Designing a nanobody against an ArsR family regulator

A glutamate at the end of a helix stands among the hydrophobic side chains of this site on the target, an ArsR family DNA-binding transcriptional regulator from Gammaproteobacteria.

Target sequence: MTEPMTPTSLFKCLADDTRTKITLLIVSEGELCVCELTAALDQSQPKISRHLALLRSAGLLMDRRQGQWVYYRLHPELPEWVTAILKEVVDANQQWLEAEAKRLCDMNGRPVNQAVCN

Starting nanobody: QLQLVESGGGLVQAGGSMRLSCAASGTSEIVTTGWHRQAPGKQRELVAKISLLMIYYDDSVKGRFTISRDNTKNTVYLQMNSLKVEDTAVYYCAARILTPYEPPYWGQGTQVTVSS

In silico complex, binder last:
């Protein structure tokens, strides 16, 4: 990435409910795989994968592979002003994510070493 | 840039209660804090974790342990009730910041010993 993220480029890539929810769930959990995001958003995997590709392309997310799982996390080189905005949005909008958090919490087949929800 | 200090460990009889504290200092924004434990001869295991949206418990402690966060003190607690001998371990606090998410920051650990 040769151009730093600008406020406009950030807000453009997040001008979509699905992409914003994906990003905020990753902020909250640190990293999530495609199957977890598909369950949380209750949408098809091709649709979720398309949004993830856009978020990766914008430099907001980075992926890694481990076995059959593809995990997404915030790009490690994001400026602190970006991560501060995203954390503040999660903190102020937890109710907006309740359905997604519950679906993720109730999901079967999450990767090993995940604690169960209460 | 982030330091974690565990406290509250010690010796307790089976059936007893104990509260561990993980105090964080530094300027970084914490997204997740977890308690892990390692008994002699065993691998370190996640016991409980609190994220911005969710709380997780290992099945072995569910209903007996409660994780909570006090943002005003930048401290995460693990309340341990109905303690069993098999809960004996070194308990470690781990925290992750938004970026880089890996590796986690670890405290030095606090010994919890449950006697019968």
């Amino acid at each position: 990435m040769t151009e730093p993220m600008t406020p406009t480029s950030l807000f453009k890539c997040l001008a979509d409910d699905t992409r914003t929810k994906i990003t905020l769930l990753i902020v909250s959990e640190g990293e999530l795989c495609v199957c977890e995001l598909t369950a949380a958003l209750d949408q098809s995997q091709p649709k979720i994968s398309r949004h993830l590709a856009l978020l990766r392309s914008a430099g907001l997310l980075m992926d890694r592979r481990q076995g059959q799982w593809v995990y997404y996390r915030l790009h490690p080189e994001l400026p602190e002003w970006v991560t501060a905005i995203l954390k503040e949005v999660v903190d102020a909008n937890q109710q907006w994510l309740e359905a997604e958090a519950k679906r993720l919490c109730d999901m079967n087949g999450r990767p090993v070493n995940q604690a169960v929800c209460n | 840039q982030l330091q974690l200090v565990e406290s509250g460990g010690g010796l307790v009889q089976a059936g007893g209660s104990m509260r561990l504290s993980c105090a964080a200092s530094g300027t970084s924004e914490i997204v997740t804090t977890g308690w892990h434990r390692q008994a002699p001869g065993k691998q370190r295991e996640l016991v409980a974790k609190i994220s911005l949206l969710m709380i997780y418990y290992d099945d072995s402690v569910k209903g007996r342990f409660t994780i909570s966060r006090d943002n005003t003190k930048n401290t995460v607690y693990l309340q341990m009730n109905s303690l069993k001998v098999e809960d004996t371990a070194v308990y470690y606090c781990a925290a992750r910041i938004l970026t880089p998410y890996e590796p986690p920051y670890w405290g030095q650990g606090t010994q919890v010993t449950v006697s019968s």

Numbering is sequential along each chain, with no antibody scheme. All structures and effects on binding were computed, and none was tested experimentally.

The glutamate, target E29, and its neighbour S28 initially hydrogen-bonded to binder S51 in CDR2. Binder L52, L53 and M54 lay against nearby helices, while CDR3 reached target L74, P76 and T83. Each round modified the template, meaning the best design so far.

Round 1. T32H in CDR1 and I55T in CDR2 increased predicted affinity and were kept. Both positions only grazed the target, before and after. Binder V31 gained contact with target G30, and binder E102 no longer lay near the like-charged target E31. Less repulsion may have helped, but neither replacement can be credited alone.

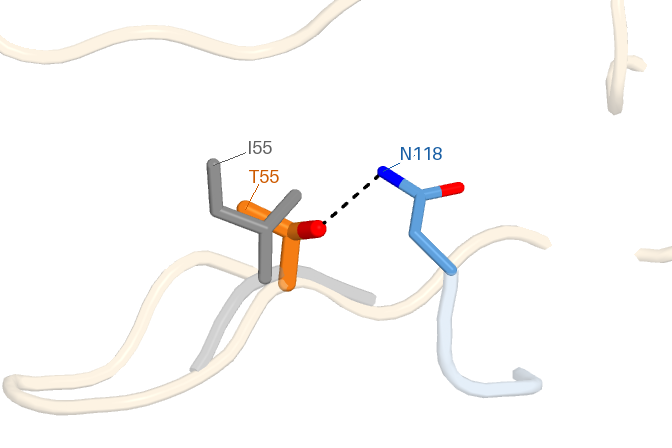
I55T is shown near target N118, with the old side chain gray, the new one orange and the target blue. Each close-up shows one of several predicted models, with close polar atoms joined by dashes; the text follows the consensus of the predictions, so the two can differ.

Round 2. S51T in CDR2 brought a predicted gain and entered the template. Threonine kept the hydrogen bond to target E29 and also packed against that residue. Its extra methyl group probably added contact without sacrificing the hydroxyl.

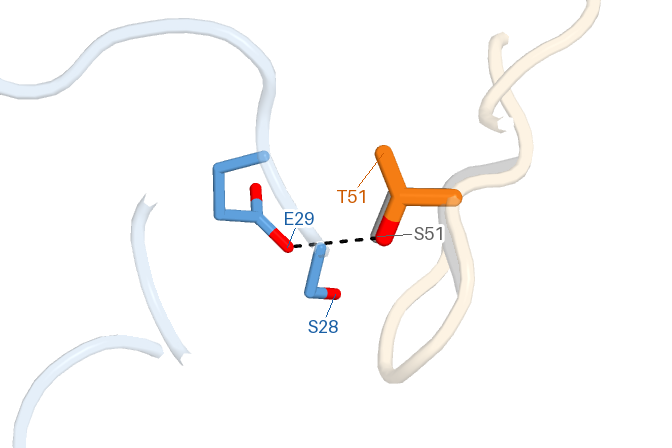
S51T is shown with target S28 and E29.

Round 3. I30R in CDR1 with T55V made the modelled interaction much weaker. The arginine formed a salt bridge with target D91, but backbone hydrogen bonds from binder position 55 to target V116 and from binder L53 to target S28 disappeared. The new contacts apparently could not offset the disturbance of CDR2.

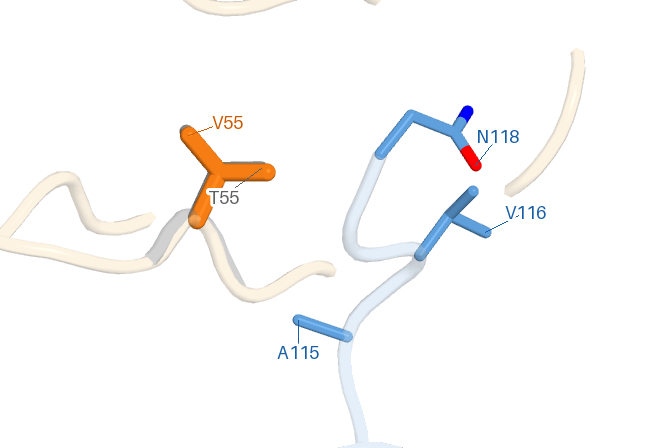
T55V is shown with target A115, V116 and N118.

Round 4. T55Q left predicted affinity essentially unchanged, so threonine stayed. A hydrogen bond between backbones moved from target V116 to N118, suggesting that this position engaged the target's tail chiefly through its main chain.

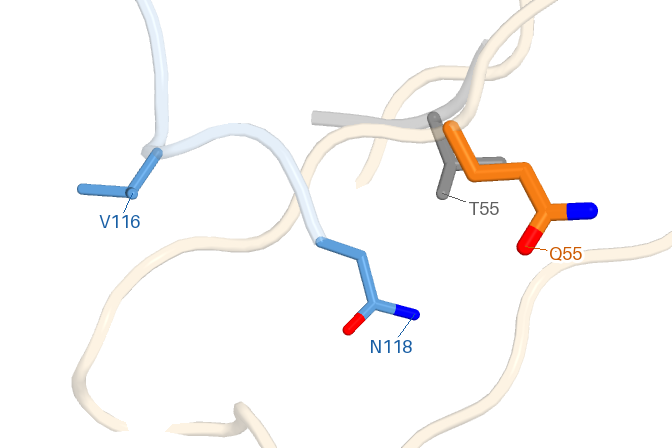
T55Q appears beside target V116 and N118.

Round 5. K49L and M54F, both in CDR2, produced a large predicted loss, and the binder could not be placed reliably. Binder K49 had made no steady contact, whereas M54 had rested against target E29, A101 and L104. A rigid ring may have fitted poorly there, although losing the lysine could also have mattered.

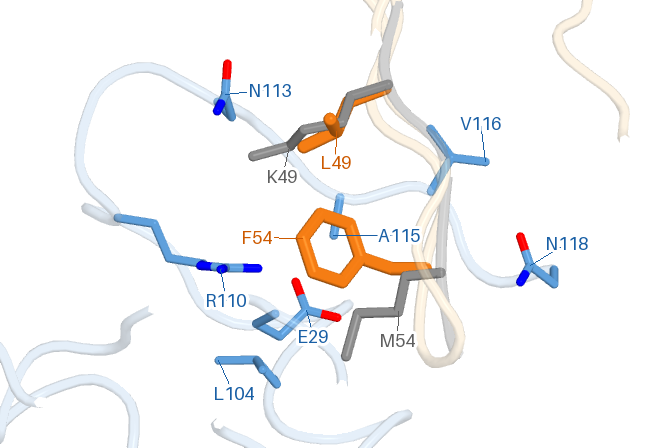
M54F and K49L are laid onto the template's pose near target E29, L104 and R110.

Round 6. L53T alone sharply decreased predicted affinity, leaving no dependable model of the complex. The leucine had nestled among target S28, V90, Q94 and L97. Shorter and more polar, threonine probably could not fill this partly hydrophobic space.

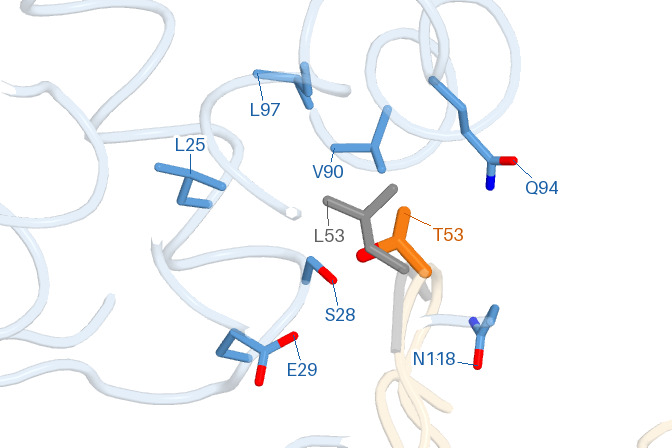
L53T is laid onto the template's pose near target V90, Q94 and L97.

Round 7. T55E and Y56L in CDR2 were expected to hurt greatly. Both positions lost steady contact, and the binder shifted. The tyrosine had hydrogen-bonded to target E29 and R110 and also lain against N113 and A115. Leucine's side chain cannot make those bonds, a likely contributor to the loss.

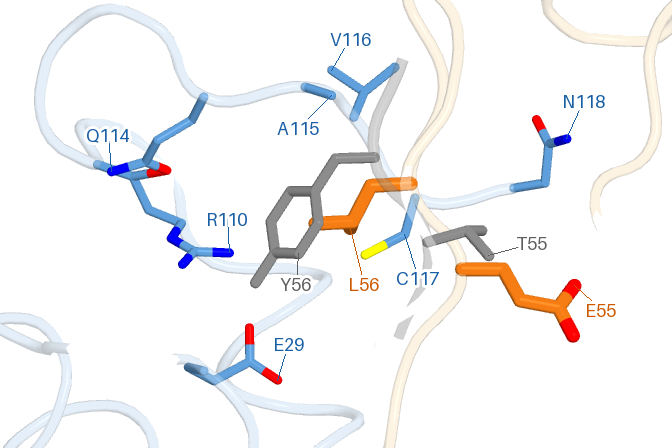
Y56L and T55E are shown with target E29, R110 and V116.

Round 8. With L53F and T55G, the modelled interaction became far weaker. Glycine preserved the backbone bond to target V116. Phenylalanine reached target A101 and N118 but left V90, while binder L52 lost contacts with target K87 and Q94. The larger ring may have unseated its neighbour, or glycine may have loosened the loop.

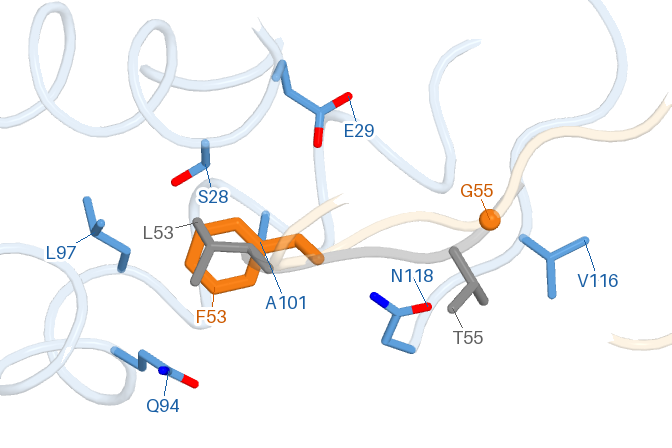
L53F and T55G appear with target Q94, L97, A101 and V116.

Round 9. Pairing L53F with M54R caused a large predicted loss. No reliable binding arrangement emerged, so contacts could not explain it. Added bulk near target V90 and L97, or charge near A101 and L104, were plausible causes.

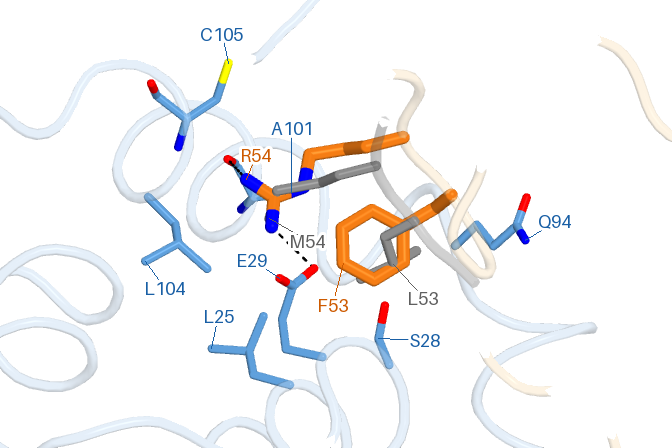
L53F and M54R are shown with target Q94, A101 and L104.

Round 10. Predicted affinity fell steeply with L52N and M54W, and the binder's placement became uncertain. Binder L52 had touched target V27, S28, K87 and V90. Asparagine offered less nonpolar surface there, and tryptophan may have crowded position 54, but their effects could not be separated.

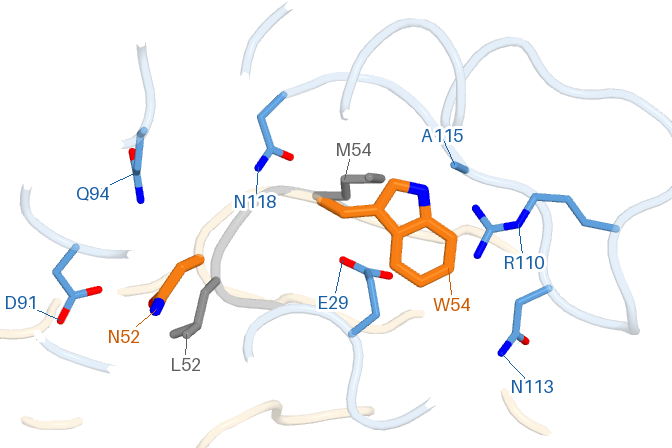
M54W and L52N are laid onto the template's pose near target E29, D91, Q94 and R110.

Round 11. M54L, together with L98I in CDR3, strengthened the modelled interaction and gave a new template. Binder L54 kept target A101 and L104, exchanging E29 for C105 and C117, a more hydrophobic setting that plausibly suited leucine. Binder I98 kept target T83 and traded V27 and L74 for K87. Either replacement could have supplied the gain.

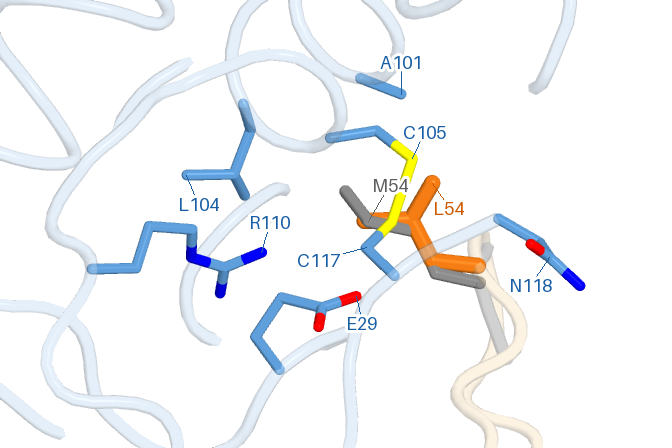
M54L is shown with target A101, L104, C105 and C117.

Round 12. L54H and the CDR3 replacement Y101N greatly decreased predicted affinity. Histidine only brushed the patch that leucine had occupied, perhaps because it was too polar, and binder T51 lost its hold on target E29. Asparagine hydrogen-bonded to target R73 but gave up tyrosine's packing against R73 and P76.

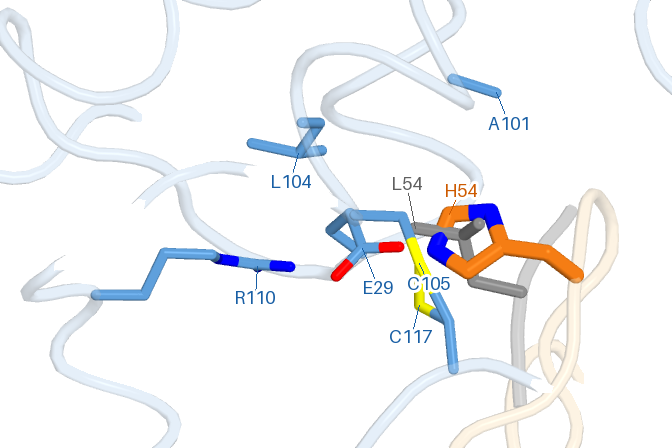
L54H appears with target E29, A101 and C105.

Round 13. A large predicted loss followed E29D in the binder's CDR1 and T51Q. The complex could not be modelled with confidence. Glutamine may have been too long for threonine's place beside target S28 and E29, while aspartate shortened the side chain that had formed a salt bridge with target K87.

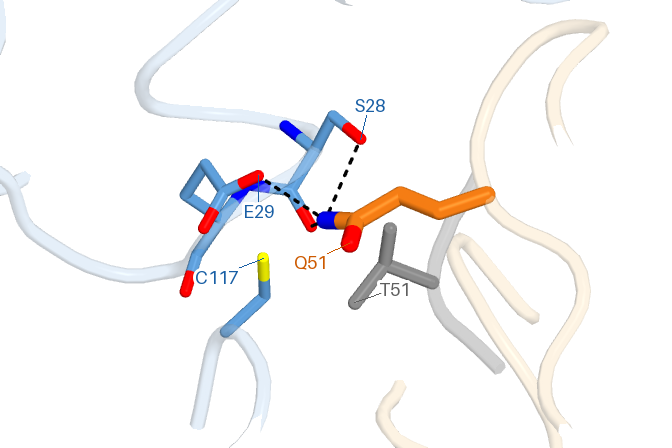
T51Q is shown with target S28, E29 and C117.

Round 14. Binder E29N, with T99L in CDR3, increased predicted affinity, and both were carried forward. Threonine had lacked steady contact in the template, whereas leucine reached target P76 and T83. Binder Y101 also gained a hydrogen bond to the backbone of target L74. The salt bridge to target K87 vanished, so it appeared dispensable in this combination.

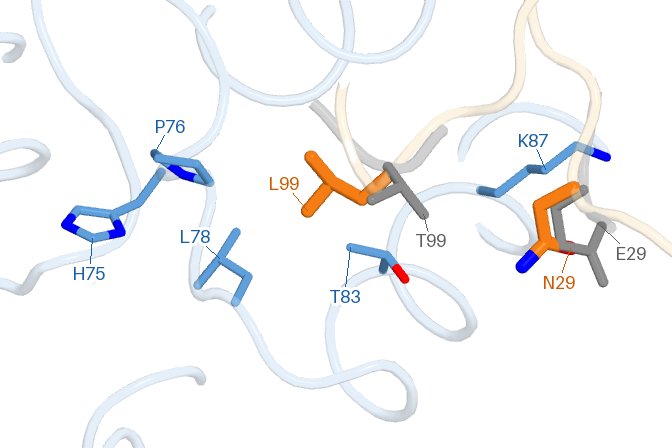
Binder T99L and E29N are shown with target P76, T83 and K87.

Round 15. T51R and L52Y were expected to hurt severely, and no trustworthy placement was found. Both enlarged side chains that had sat directly against the target around S28, making crowding a reasonable but unconfirmed explanation.

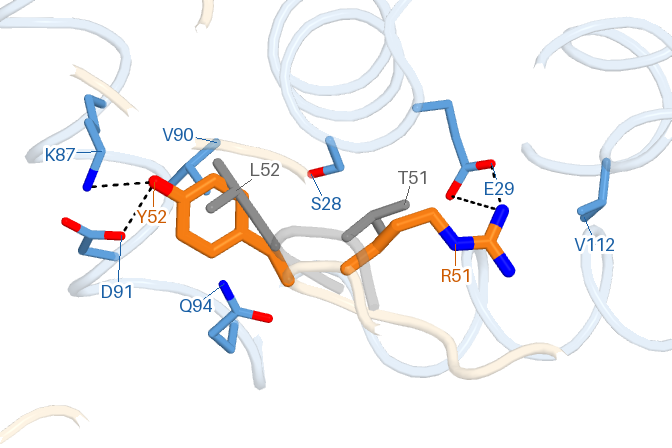
L52Y and T51R appear with target S28, E29, K87 and V90.

Round 16. L54K and Y101P made the modelled interaction much weaker. Lysine brought charge to a hydrophobic patch and lost target L104 and C117, while proline gave up tyrosine's packing and hydrogen bond. Binder T51 again lost target E29. A new salt bridge between binder E102 and target R73 evidently did not compensate.

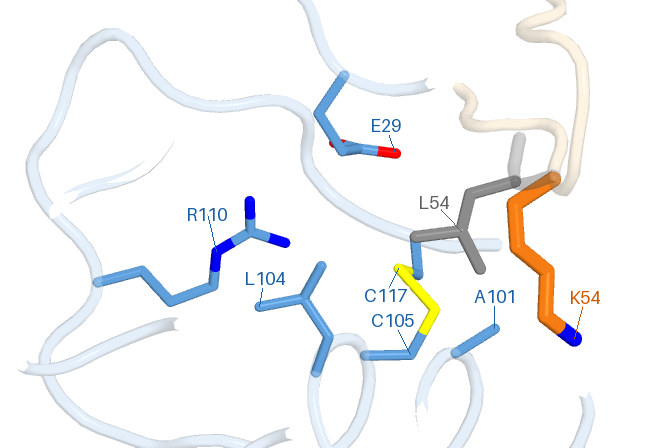
L54K is shown with target A101, L104, C105 and C117.

Round 17. Predicted affinity dropped sharply with T51N and Y56A. Asparagine still hydrogen-bonded to target S28 and E29, but alanine lost the bonds to target E29 and R110, and binder L54 lost part of its packing. This pointed toward the missing tyrosine, without isolating it.

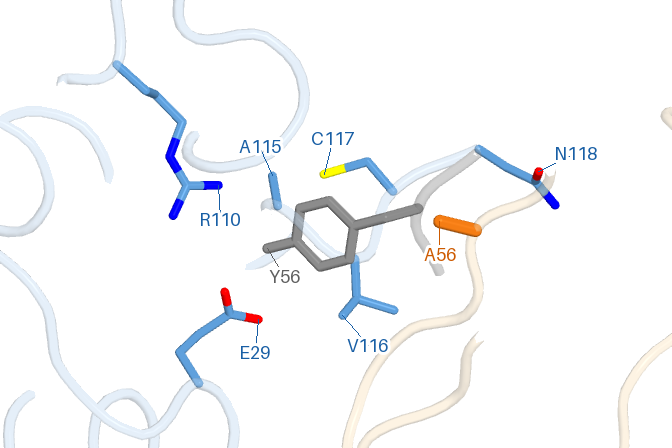
Y56A appears with target E29, R110 and V116.

Round 18. T51V and Y57D in CDR2 gave a large predicted loss. Valine resembles threonine in shape but lacks its hydroxyl, and the hydrogen bonds to target S28 and E29 disappeared. Aspartate lost tyrosine's contacts with target V116 and N118. The binder shifted, possibly because two attachments were released together.

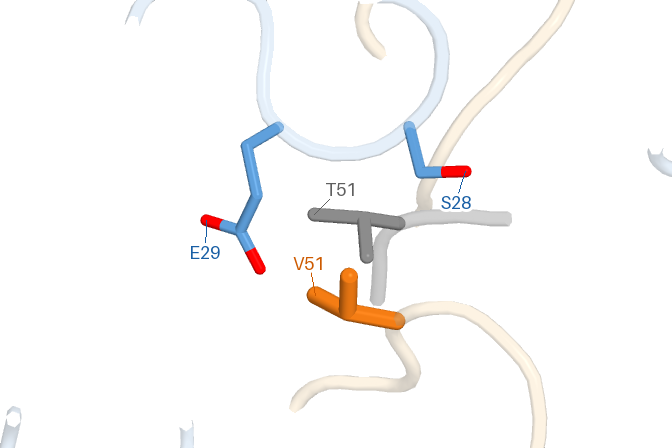
T51V is shown beside target S28 and E29.

Round 19. L52N with Y56F greatly weakened the modelled interaction. Asparagine hydrogen-bonded to target D91 but surrendered leucine's packing. Phenylalanine, lacking a hydroxyl, lost the bonds to target E29 and R110. Either change could have caused the accompanying shift of the binder.

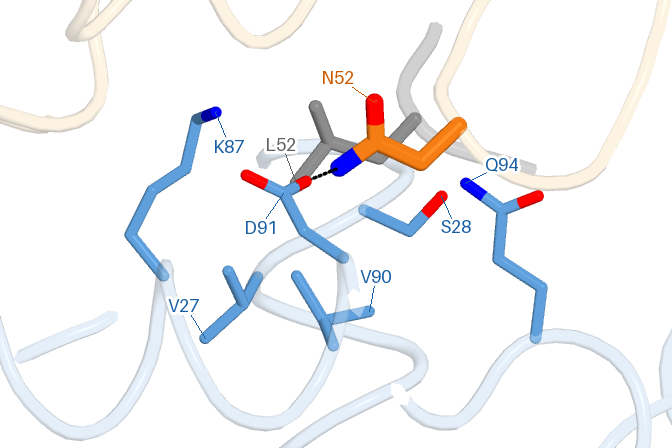
L52N appears with target K87, V90, D91 and Q94.

The template from round 14 was the best design overall, with a confidently modelled interface and much higher predicted affinity than the starting nanobody. It carried E29N, T32H, S51T, M54L, I55T, L98I and T99L.

Final sequence: QLQLVESGGGLVQAGGSMRLSCAASGTSNIVHTGWHRQAPGKQRELVAKITLLLTYYDDSVKGRFTISRDNTKNTVYLQMNSLKVEDTAVYYCAARIILPYEPPYWGQGTQVTVSS

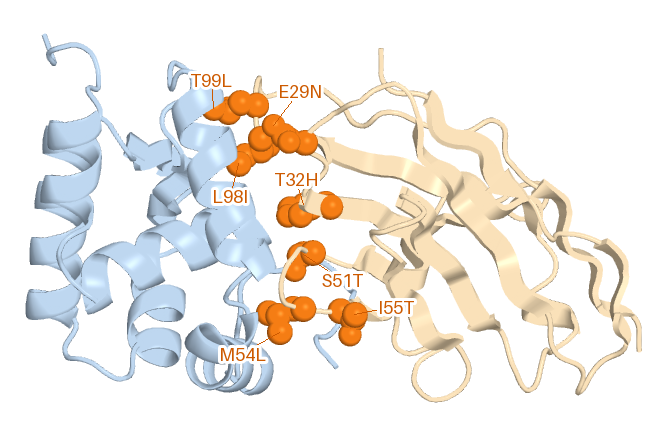
The final complex is shown with the target pale blue, the binder pale orange and the replaced side chains as orange spheres.

The predictions favored an interface carried by CDR2, with hydrogen-bonding groups gathered around target S28 and E29. Binder H32 in CDR1 met their backbone, T51 supplied a compact hydroxyl-bearing side chain, and Y56 linked target E29 and R110. Leucines at binder positions 52, 53 and 54 covered the helical surface from target K87 to C105, while the backbones of T55 and Y57 held the target's tail. In CDR3, the favored design placed aliphatic I98 and L99 against target T83, and aromatic Y101 against target R73 and P76.

The preferences for threonine over serine at binder position 51 and leucine over threonine at 53 were clearest, since the others rested on paired replacements. The predictions disfavored variants with bulky or charged replacements at positions 51 to 54, polar substitutes for the three leucines, or loss of tyrosine at 56, 57 or 101. New salt bridges elsewhere did not rescue designs that disturbed this core.